Shaping a minibinder against a Sedimenticola peptide chaperone

The target was an HPr-rel-A system PqqD family peptide chaperone from Sedimenticola, or possibly one domain of it. Its binding site spanned several strands, their adjoining loops and part of a helix.

Target sequence: MNLNGASLKVSHSAWSLATSGEYHWAQWNDSDEIVLYFTGSGDTFLISYFGYLLLDALKGSPKTAEDLDKLLSASDSIPHDLLPIPKEMIDSHLFHFQKLGLIEL

Starting minibinder, 74 residues: SEEEEEPEEFYERMVEAIEEGRELRLFKNGKPLGTISSLEQLYEFLKFLKELRREAGPPVRISFKDENTIYIEV

In silico complex, binder last:
């Protein structure tokens, strides 16, 4: 019997985009900053390009932080000289997105 | 879809306020930050937001509290 099966999944939990709304993106004027409007809360956020890549990577299917690291590391969107992606960078973005209601387990 | 203007609508609301001669009051984390009443001041505000977002790291939340008041939360 697997008495701790649920707890074994906590460290590898897959993240999903929040189902409570839709994500609308823009850039204001000449800025390279990403502006996000999330219809679920009615909030407008300014986020980093890396944050945008994380959210974009979550489209279609749930992904763990490890999945996101592998996906983004293999993509052309991250300059080669910025690899490897610091694990804390991914974890920090995911933490803040979850607190803001933009992603969920 | 055709309803995909909310981020650009936010920007347009700021411009509209200025064109109507209204003063936008800015608050950062509950404290007065300043005001915007000209396009020059709007552009300085966008530059400030870029610097703030880069310095903070996490998302910067921005909202109209009312038609003349903008809140920034970091």
């Amino acid at each position: 019997m697997n008495l701790n099966g649920a707890s074994l999944k906590v460290s590898h939990s897959a993240w999903s985009l929040a189902t409570s709304g839709e994500y609308h993106w823009a850039q204001w004027n000449d800025s390279d900053e990403i502006v996000l409007y999330f219809t679920g809360s009615g909030d407008t956020f300014l986020i980093s390009y890396f944050g945008y890549l994380l959210l974009d990577a979550l489209k279609g299917s749930p992904k763990t932080a490890e999945d996101l690291d592998k996906l983004l590391s293999a993509s052309d969107s991250i300059p080669h000289d910025l690899l490897p992606i610091p694990k804390e960078m991914i974890d920090s973005h995911l933490f803040h997105f979850q607190k803001l209601g933009l992603i969920e387990l | 879809s055709e309803e995909e203007e909310e981020p650009e609508e936010f920007y347009e609301r700021m411009v509209e306020a200025i064109e109507e001669g209204r003063e936008l009051r800015l608050f950062k984390n509950g404290k007065p930050l300043g005001t915007i009443s000209s396009l020059e001041q709007l552009y300085e505000f966008l530059k400030f937001l870029k610097e703030l977002r880069r310095e903070a790291g996490p998302p910067v939340r921005i909202s109209f509290k009312d038609e003349n008041t903008i809140y920034i939360e970091v």

The binder met this site with its first two helices, a loop and its third strand. All structures and binding effects described here were computed, and none was tested by experiment. Each variant was built on the running best and compared with it, and substitutions always refer to the binder.

The first variant combined Y11W, G57I and V60S. Binder Y11 had rested against target W28, G57 had no steady partner, and V60 had shared a backbone hydrogen bond with target L46. The set was predicted to weaken binding greatly. No reliable pose emerged, so contacts could not identify the cause.

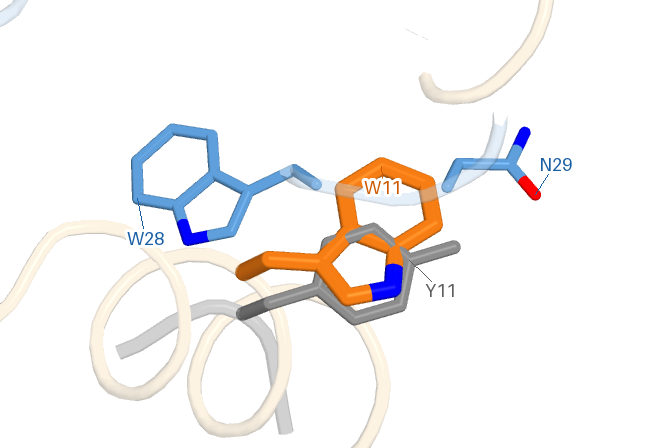
Y11W overlaid on the earlier pose near target W28 and N29, with the old side chain gray, the new one orange and target residues blue. Here and below, any dashes link polar atoms that lie close in one sampled model; the text goes by what most predictions agree on, which may be fewer bonds.

Next came E4S, F10N and R53K. Binder E4 had grazed target H24, and F10 had touched target W28 and T44. Binder R53 had lain along target L46, I47 and S48 while forming a salt bridge with target E33. Predicted binding weakened sharply, and the complex could not be modeled with confidence.

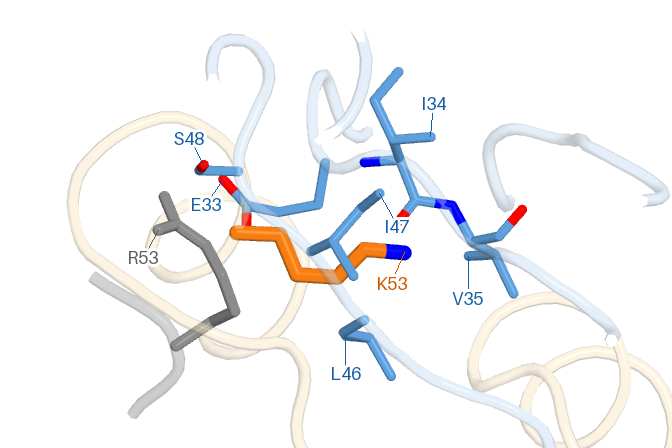
R53K overlaid on the earlier pose near target E33, L46, I47 and S48.

R53K was then tried alone, replacing the same salt-bridging arginine. It was predicted to weaken binding greatly. Lysine still touched target E33, L46 and I47 but lost the bridge and the S48 contact. Positive charge was evidently insufficient, and arginine's longer reach and broad guanidinium group probably mattered.

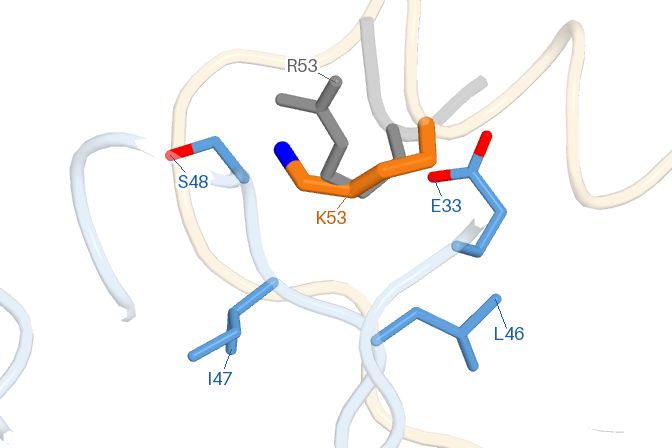
R53K beside target E33, L46, I47 and S48.

E4I replaced the first-helix glutamate that had brushed target H24. The prediction was weaker binding. Isoleucine settled against target W25, A26 and Q27, but the pose shifted, and binder P7 lost its backbone hydrogen bond to target W28 while binder Y11 left that ring. The rearrangement may have cost more than the new packing returned.

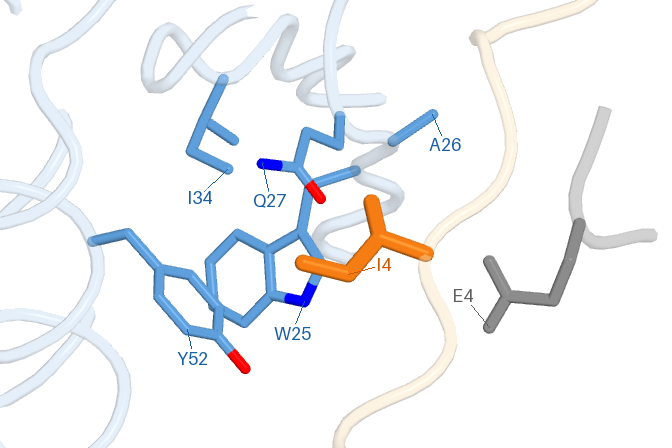
E4I near target W25, A26 and Q27, with the old binder overlaid on the new pose.

P7A, L46K, P58A and I62L came together. Binder P7 had contacted target H24, W25, A26, W28, V35 and Y37. Binder L46 had touched target W28, P58 target H96, and I62 target W28, T44 and L46. The combination was predicted to strengthen binding and replaced the starting design as the running best.

Binder K46 kept the W28 contact and added a hydrogen bond to target N29, as lysine's long carbon chain and polar tip allow. A7 touched target W25 and A26, A58 stayed on target H96, and L62 retained a backbone hydrogen bond with target T44. No single substitution could be credited.

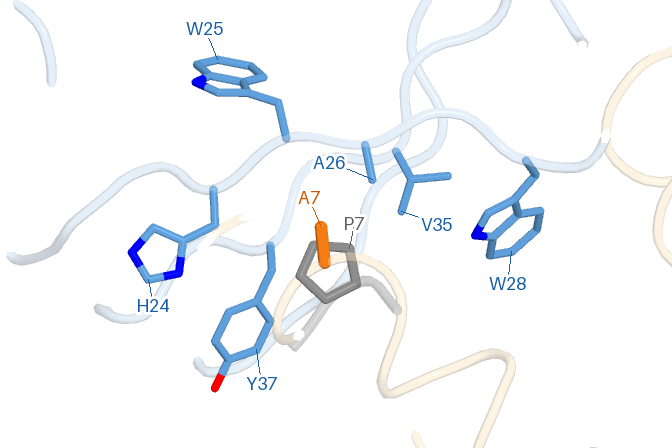
P7A among target H24, W25, A26, W28, V35 and Y37.

E8F changed a first-helix glutamate that had touched only target A26. This was predicted to strengthen binding, and it was carried into the running best. Phenylalanine reached target W28 and V35 as well as A26. Its ring probably suited this nonpolar patch better than a carboxylate, which is costly to remove from water.

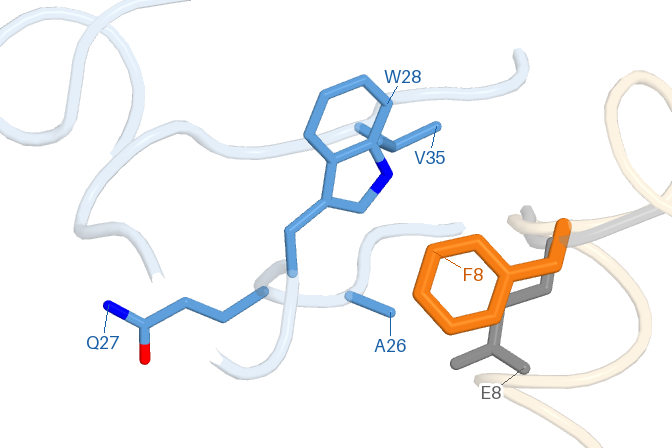
E8F beside target A26, Q27, W28 and V35.

L62T altered the strand residue that had packed against target T44 and bonded to its backbone. Binding was predicted to weaken severely, with no dependable pose. Threonine offers the same backbone groups, so the likely problem was its shorter, more polar side chain, either at the interface or within the binder's fold.

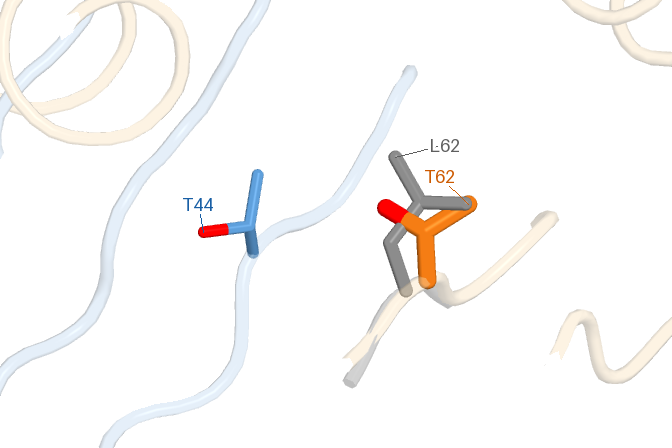
L62T overlaid on the earlier pose beside target T44.

Another variant carried E6Y, R53E, P59F and V60I. Binder E6 had touched target H24, R53 had bridged to target E33, P59 had nestled among target I47, H96, F97 and L100, and V60 had paired with target L46. Together they were predicted to weaken binding greatly. Although Y6, F59 and I60 each added contacts, binder E53 put a negative charge near target E33. Repulsion in place of a salt bridge plausibly outweighed the extra packing.

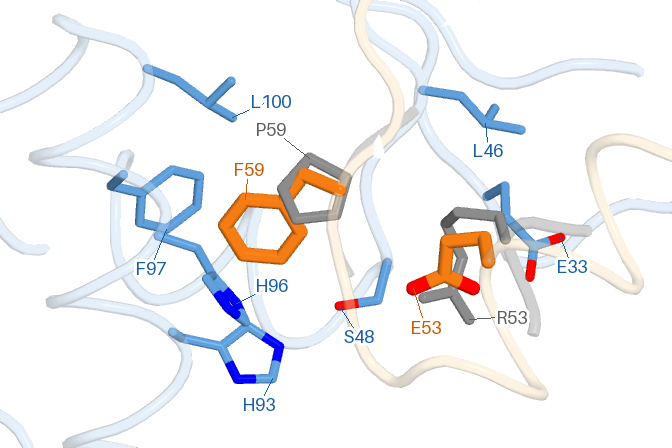
P59F and R53E with target E33, S48, H93, H96, F97 and L100.

E3M, R54T and L62F replaced binder residues that had, respectively, touched target H24, formed a salt bridge with target E33 and paired with target T44. Modeled binding weakened. Binder F62 spread onto target W28, F45 and L46, but M3 and T54 made only glancing contacts. Losing the R54 bridge may have contributed.

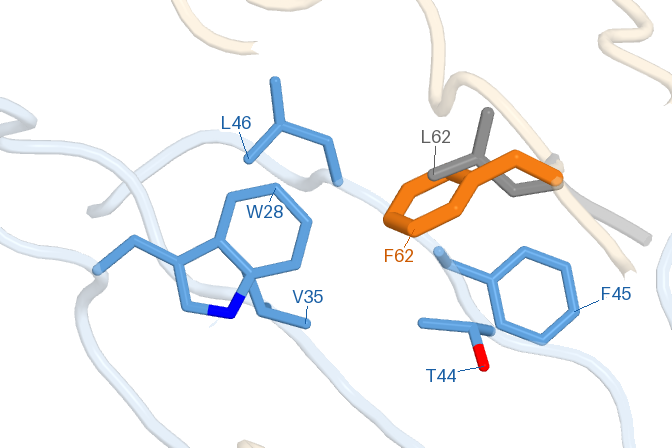
L62F among target W28, V35, T44, F45 and L46.

F8E, A58G and L62I followed. Binder F8 had covered target A26, W28 and V35, A58 had met target H96, and L62 target T44. A large weakening of binding was predicted. I62 gained target W28 and L46, but E8 kept only A26, G58 hardly reached the target, and the binder's R54 salt bridge disappeared. Removing the ring and loosening the loop with glycine were both plausible costs.

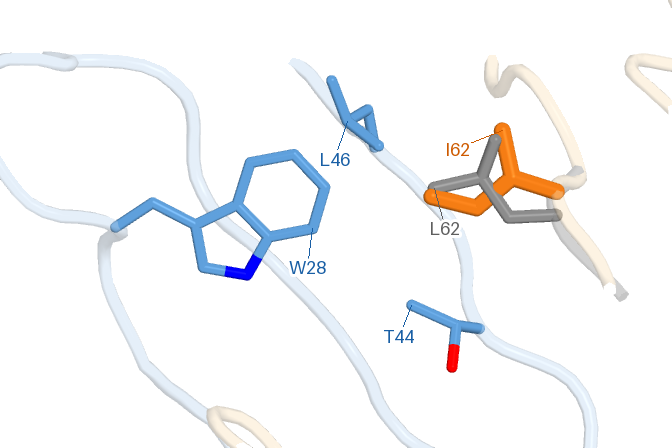
L62I beside target W28, T44 and L46.

The next variant joined E6D, K50F, R53W and P59E. Binder E6 had contacted target H24, K50 target W28 and E33, R53 target E33 and L46 through S48, and P59 the patch around target F97. It was predicted to bind far more weakly and gave no trustworthy pose. Removing the arginine and bringing a charge to a largely nonpolar patch could each have hurt.

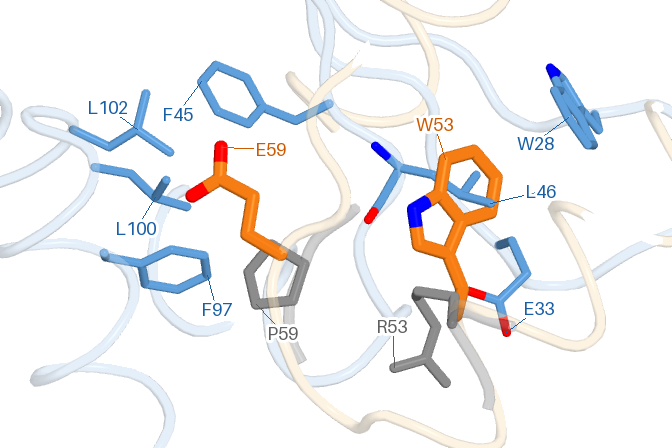
P59E and R53W overlaid on the earlier pose near target E33, F45, L46, F97 and L100.

E3M, E4D, E9D and R53Y were introduced together. Binder E3 had touched target H24, E4 target A26, and E9, faintly, target Y37, while R53 had held its salt bridge. These substitutions were predicted to weaken binding. D4 formed hydrogen bonds with target H24 and W25, and D9 met target Y37. Y53 kept arginine's packing partners and bonded to the backbone of target S48. These gains apparently did not offset the losses, which included the charge pair with target E33.

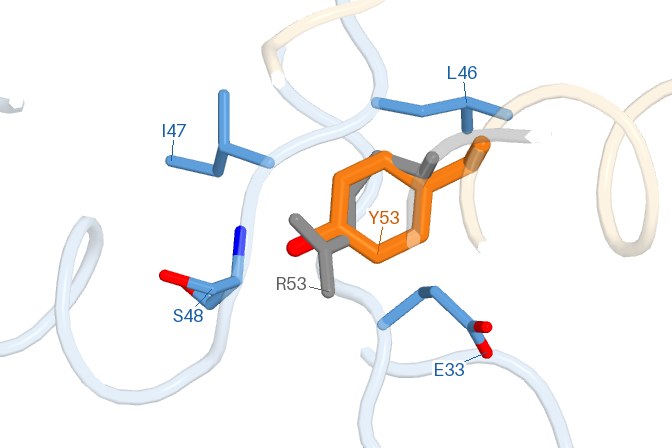
R53Y beside target E33, L46, I47 and S48.

In a variant with E6P, F8H and R61K, the outgoing E6 had touched target H24, F8 the patch around target W28, and R61 target F45 and, through a salt bridge, D43. Predicted binding was essentially unchanged, and the running best was retained. K61 preserved arginine's contacts, including the bridge, and P6 added target Y37. H8 touched only target A26, but binder F10 and M14 returned to target W28, perhaps compensating.

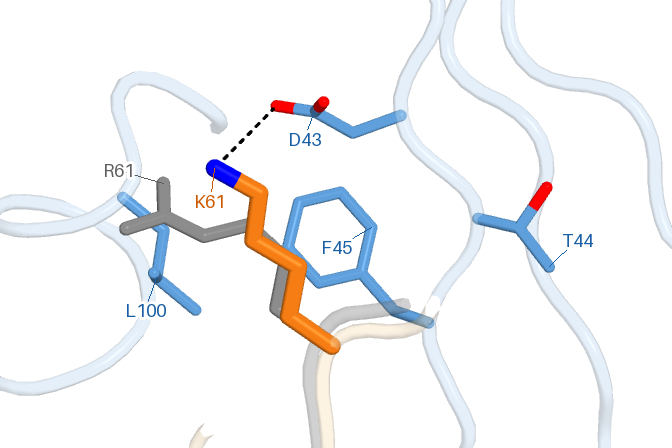
R61K beside target D43, T44, F45 and L100.

K50Q, L62N and S63M came next. Binder K50 had leaned on target W28 and E33, L62 had paired with target T44, and S63 had skimmed target D43. The trio was predicted to weaken binding greatly and left the pose unresolved. A polar residue at position 62 was a reasonable suspect, given L62T.

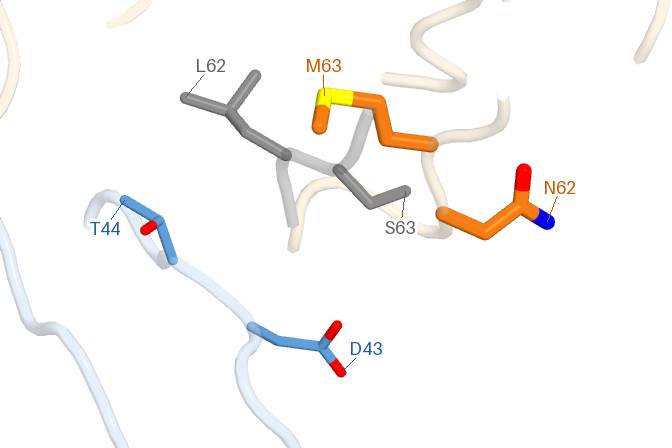
L62N and S63M overlaid on the earlier pose near target D43 and T44.

F8K, F10S and L62N replaced the binder ring lying on target A26, W28 and V35 and two side chains touching target T44. Much weaker binding was predicted, without a credible pose. All three substitutions exchanged nonpolar groups for polar ones, which probably eroded hydrophobic packing.

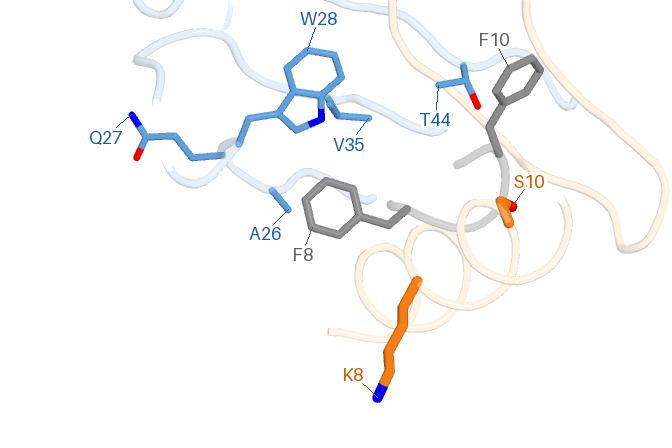
F8K and F10S overlaid on the earlier pose near target A26, W28, V35 and T44.

E4M, A7Y and E9Y all lay in the binder's first helix. E4 had touched target A26, A7 had sat against target H24, W25 and A26, and E9 had grazed target Y37. The variant was predicted to weaken binding substantially. M4 and Y9 found no steady partners, and Y7 made only marginal contacts. Tyrosine may have been too bulky for a space that had accommodated alanine and proline.

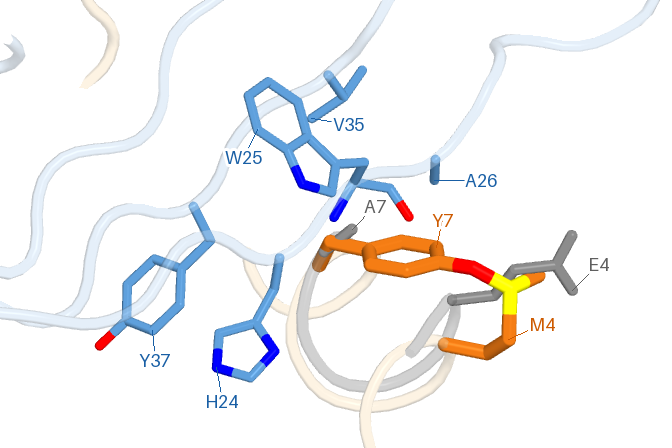
A7Y and E4M near target H24, W25, A26, V35 and Y37.

L49Q, A58N and L62D changed binder residues that had rested on target W28, H96 and T44, respectively. Computed binding weakened steeply, and the binder could not be placed reliably. The result fit a need for a nonpolar residue at position 62, although the other substitutions could have shared the blame.

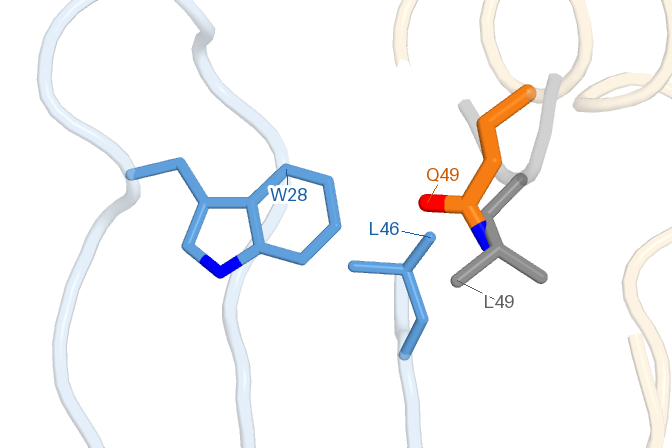
L49Q overlaid on the earlier pose near target W28 and L46.

E9R, Y11F and K50V were then combined. Binder E9 had only brushed target Y37, Y11 by now had no steady contact, and K50 had touched target W28 and E33. The set was predicted to strengthen binding and became the running best. R9 packed against target Y37, F11 reached target W28 and V35, and V50 kept lysine's partners. Dropping the tyrosine hydroxyl may have helped the ring settle on the nonpolar patch, though none of the three was tested alone.

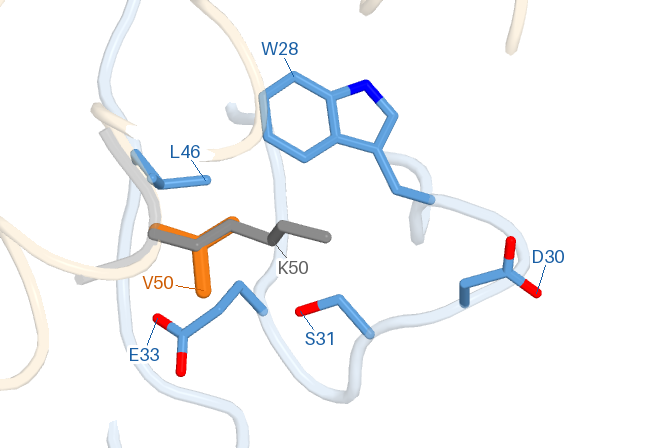
K50V near target W28, D30, S31, E33 and L46.

E3Q, A7I, F8L and P59R were made on that design. Binder E3 had formed hydrogen bonds with target H24 and W25, A7 had touched target H24 through A26, F8 the patch around target W28, and P59 the patch around target F97. Binding was predicted to weaken greatly, and no convincing pose was found. Crowding at position 7 and charge at position 59 were possible causes that could not be separated from the rest.

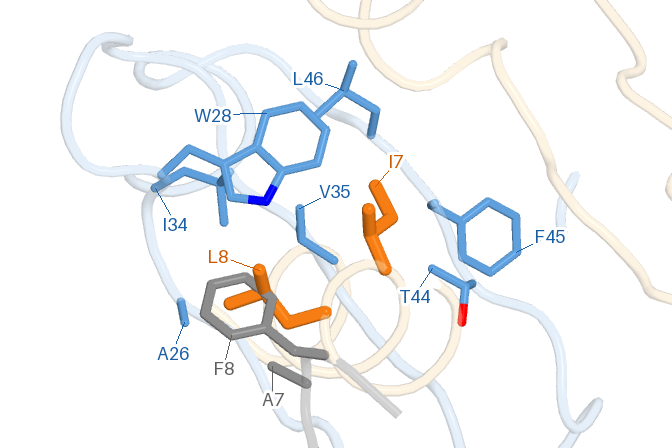
A7I and F8L overlaid on the earlier pose near target A26, W28, V35 and T44.

The overall best design carried P7A, E8F, E9R, Y11F, L46K, K50V, P58A and I62L. It was predicted to bind far more strongly than the start, with a confidently modeled interface.

Final sequence: SEEEEEAFRFFERMVEAIEEGRELRLFKNGKPLGTISSLEQLYEFKKFLVELRREAGAPVRLSFKDENTIYIEV

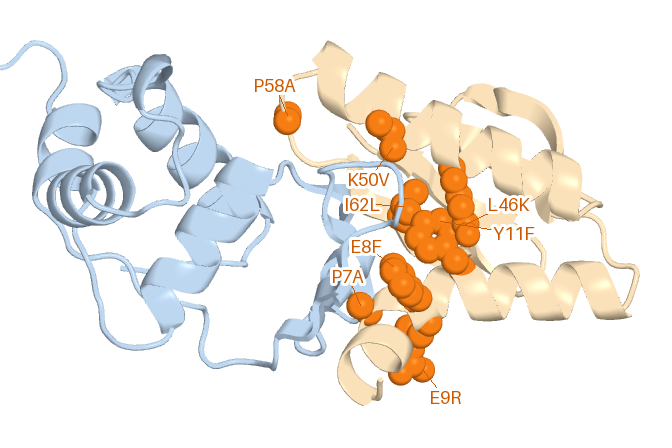
The whole final complex, with the target pale blue, the binder pale orange and side chains that differ from the start as orange spheres.

Taken together, the predictions favored nonpolar cover for target A26, W28 and V35, supplied by phenylalanines at binder positions 8 and 11, with K46 and V50 also against the tryptophan. Only the benefit of F8 was isolated, and histidine there was tolerated alongside other changes. They also favored arginine at binder position 53 for the salt bridge to target E33, whereas lysine appeared adequate at position 61, opposite target D43. Binder positions 60 and 62 paired their backbones with target L46 and T44, with a nonpolar leucine preferred at 62.

The clearest things to avoid were replacing binder R53, even with lysine, and making position 62 polar. Combined substitutions suggested, less firmly, keeping position 7 small, position 10 nonpolar, R54 near target E33, and proline at 59 against the target's helix. Added contacts did not reliably strengthen predicted binding when they came with a lost salt bridge or a shifted pose.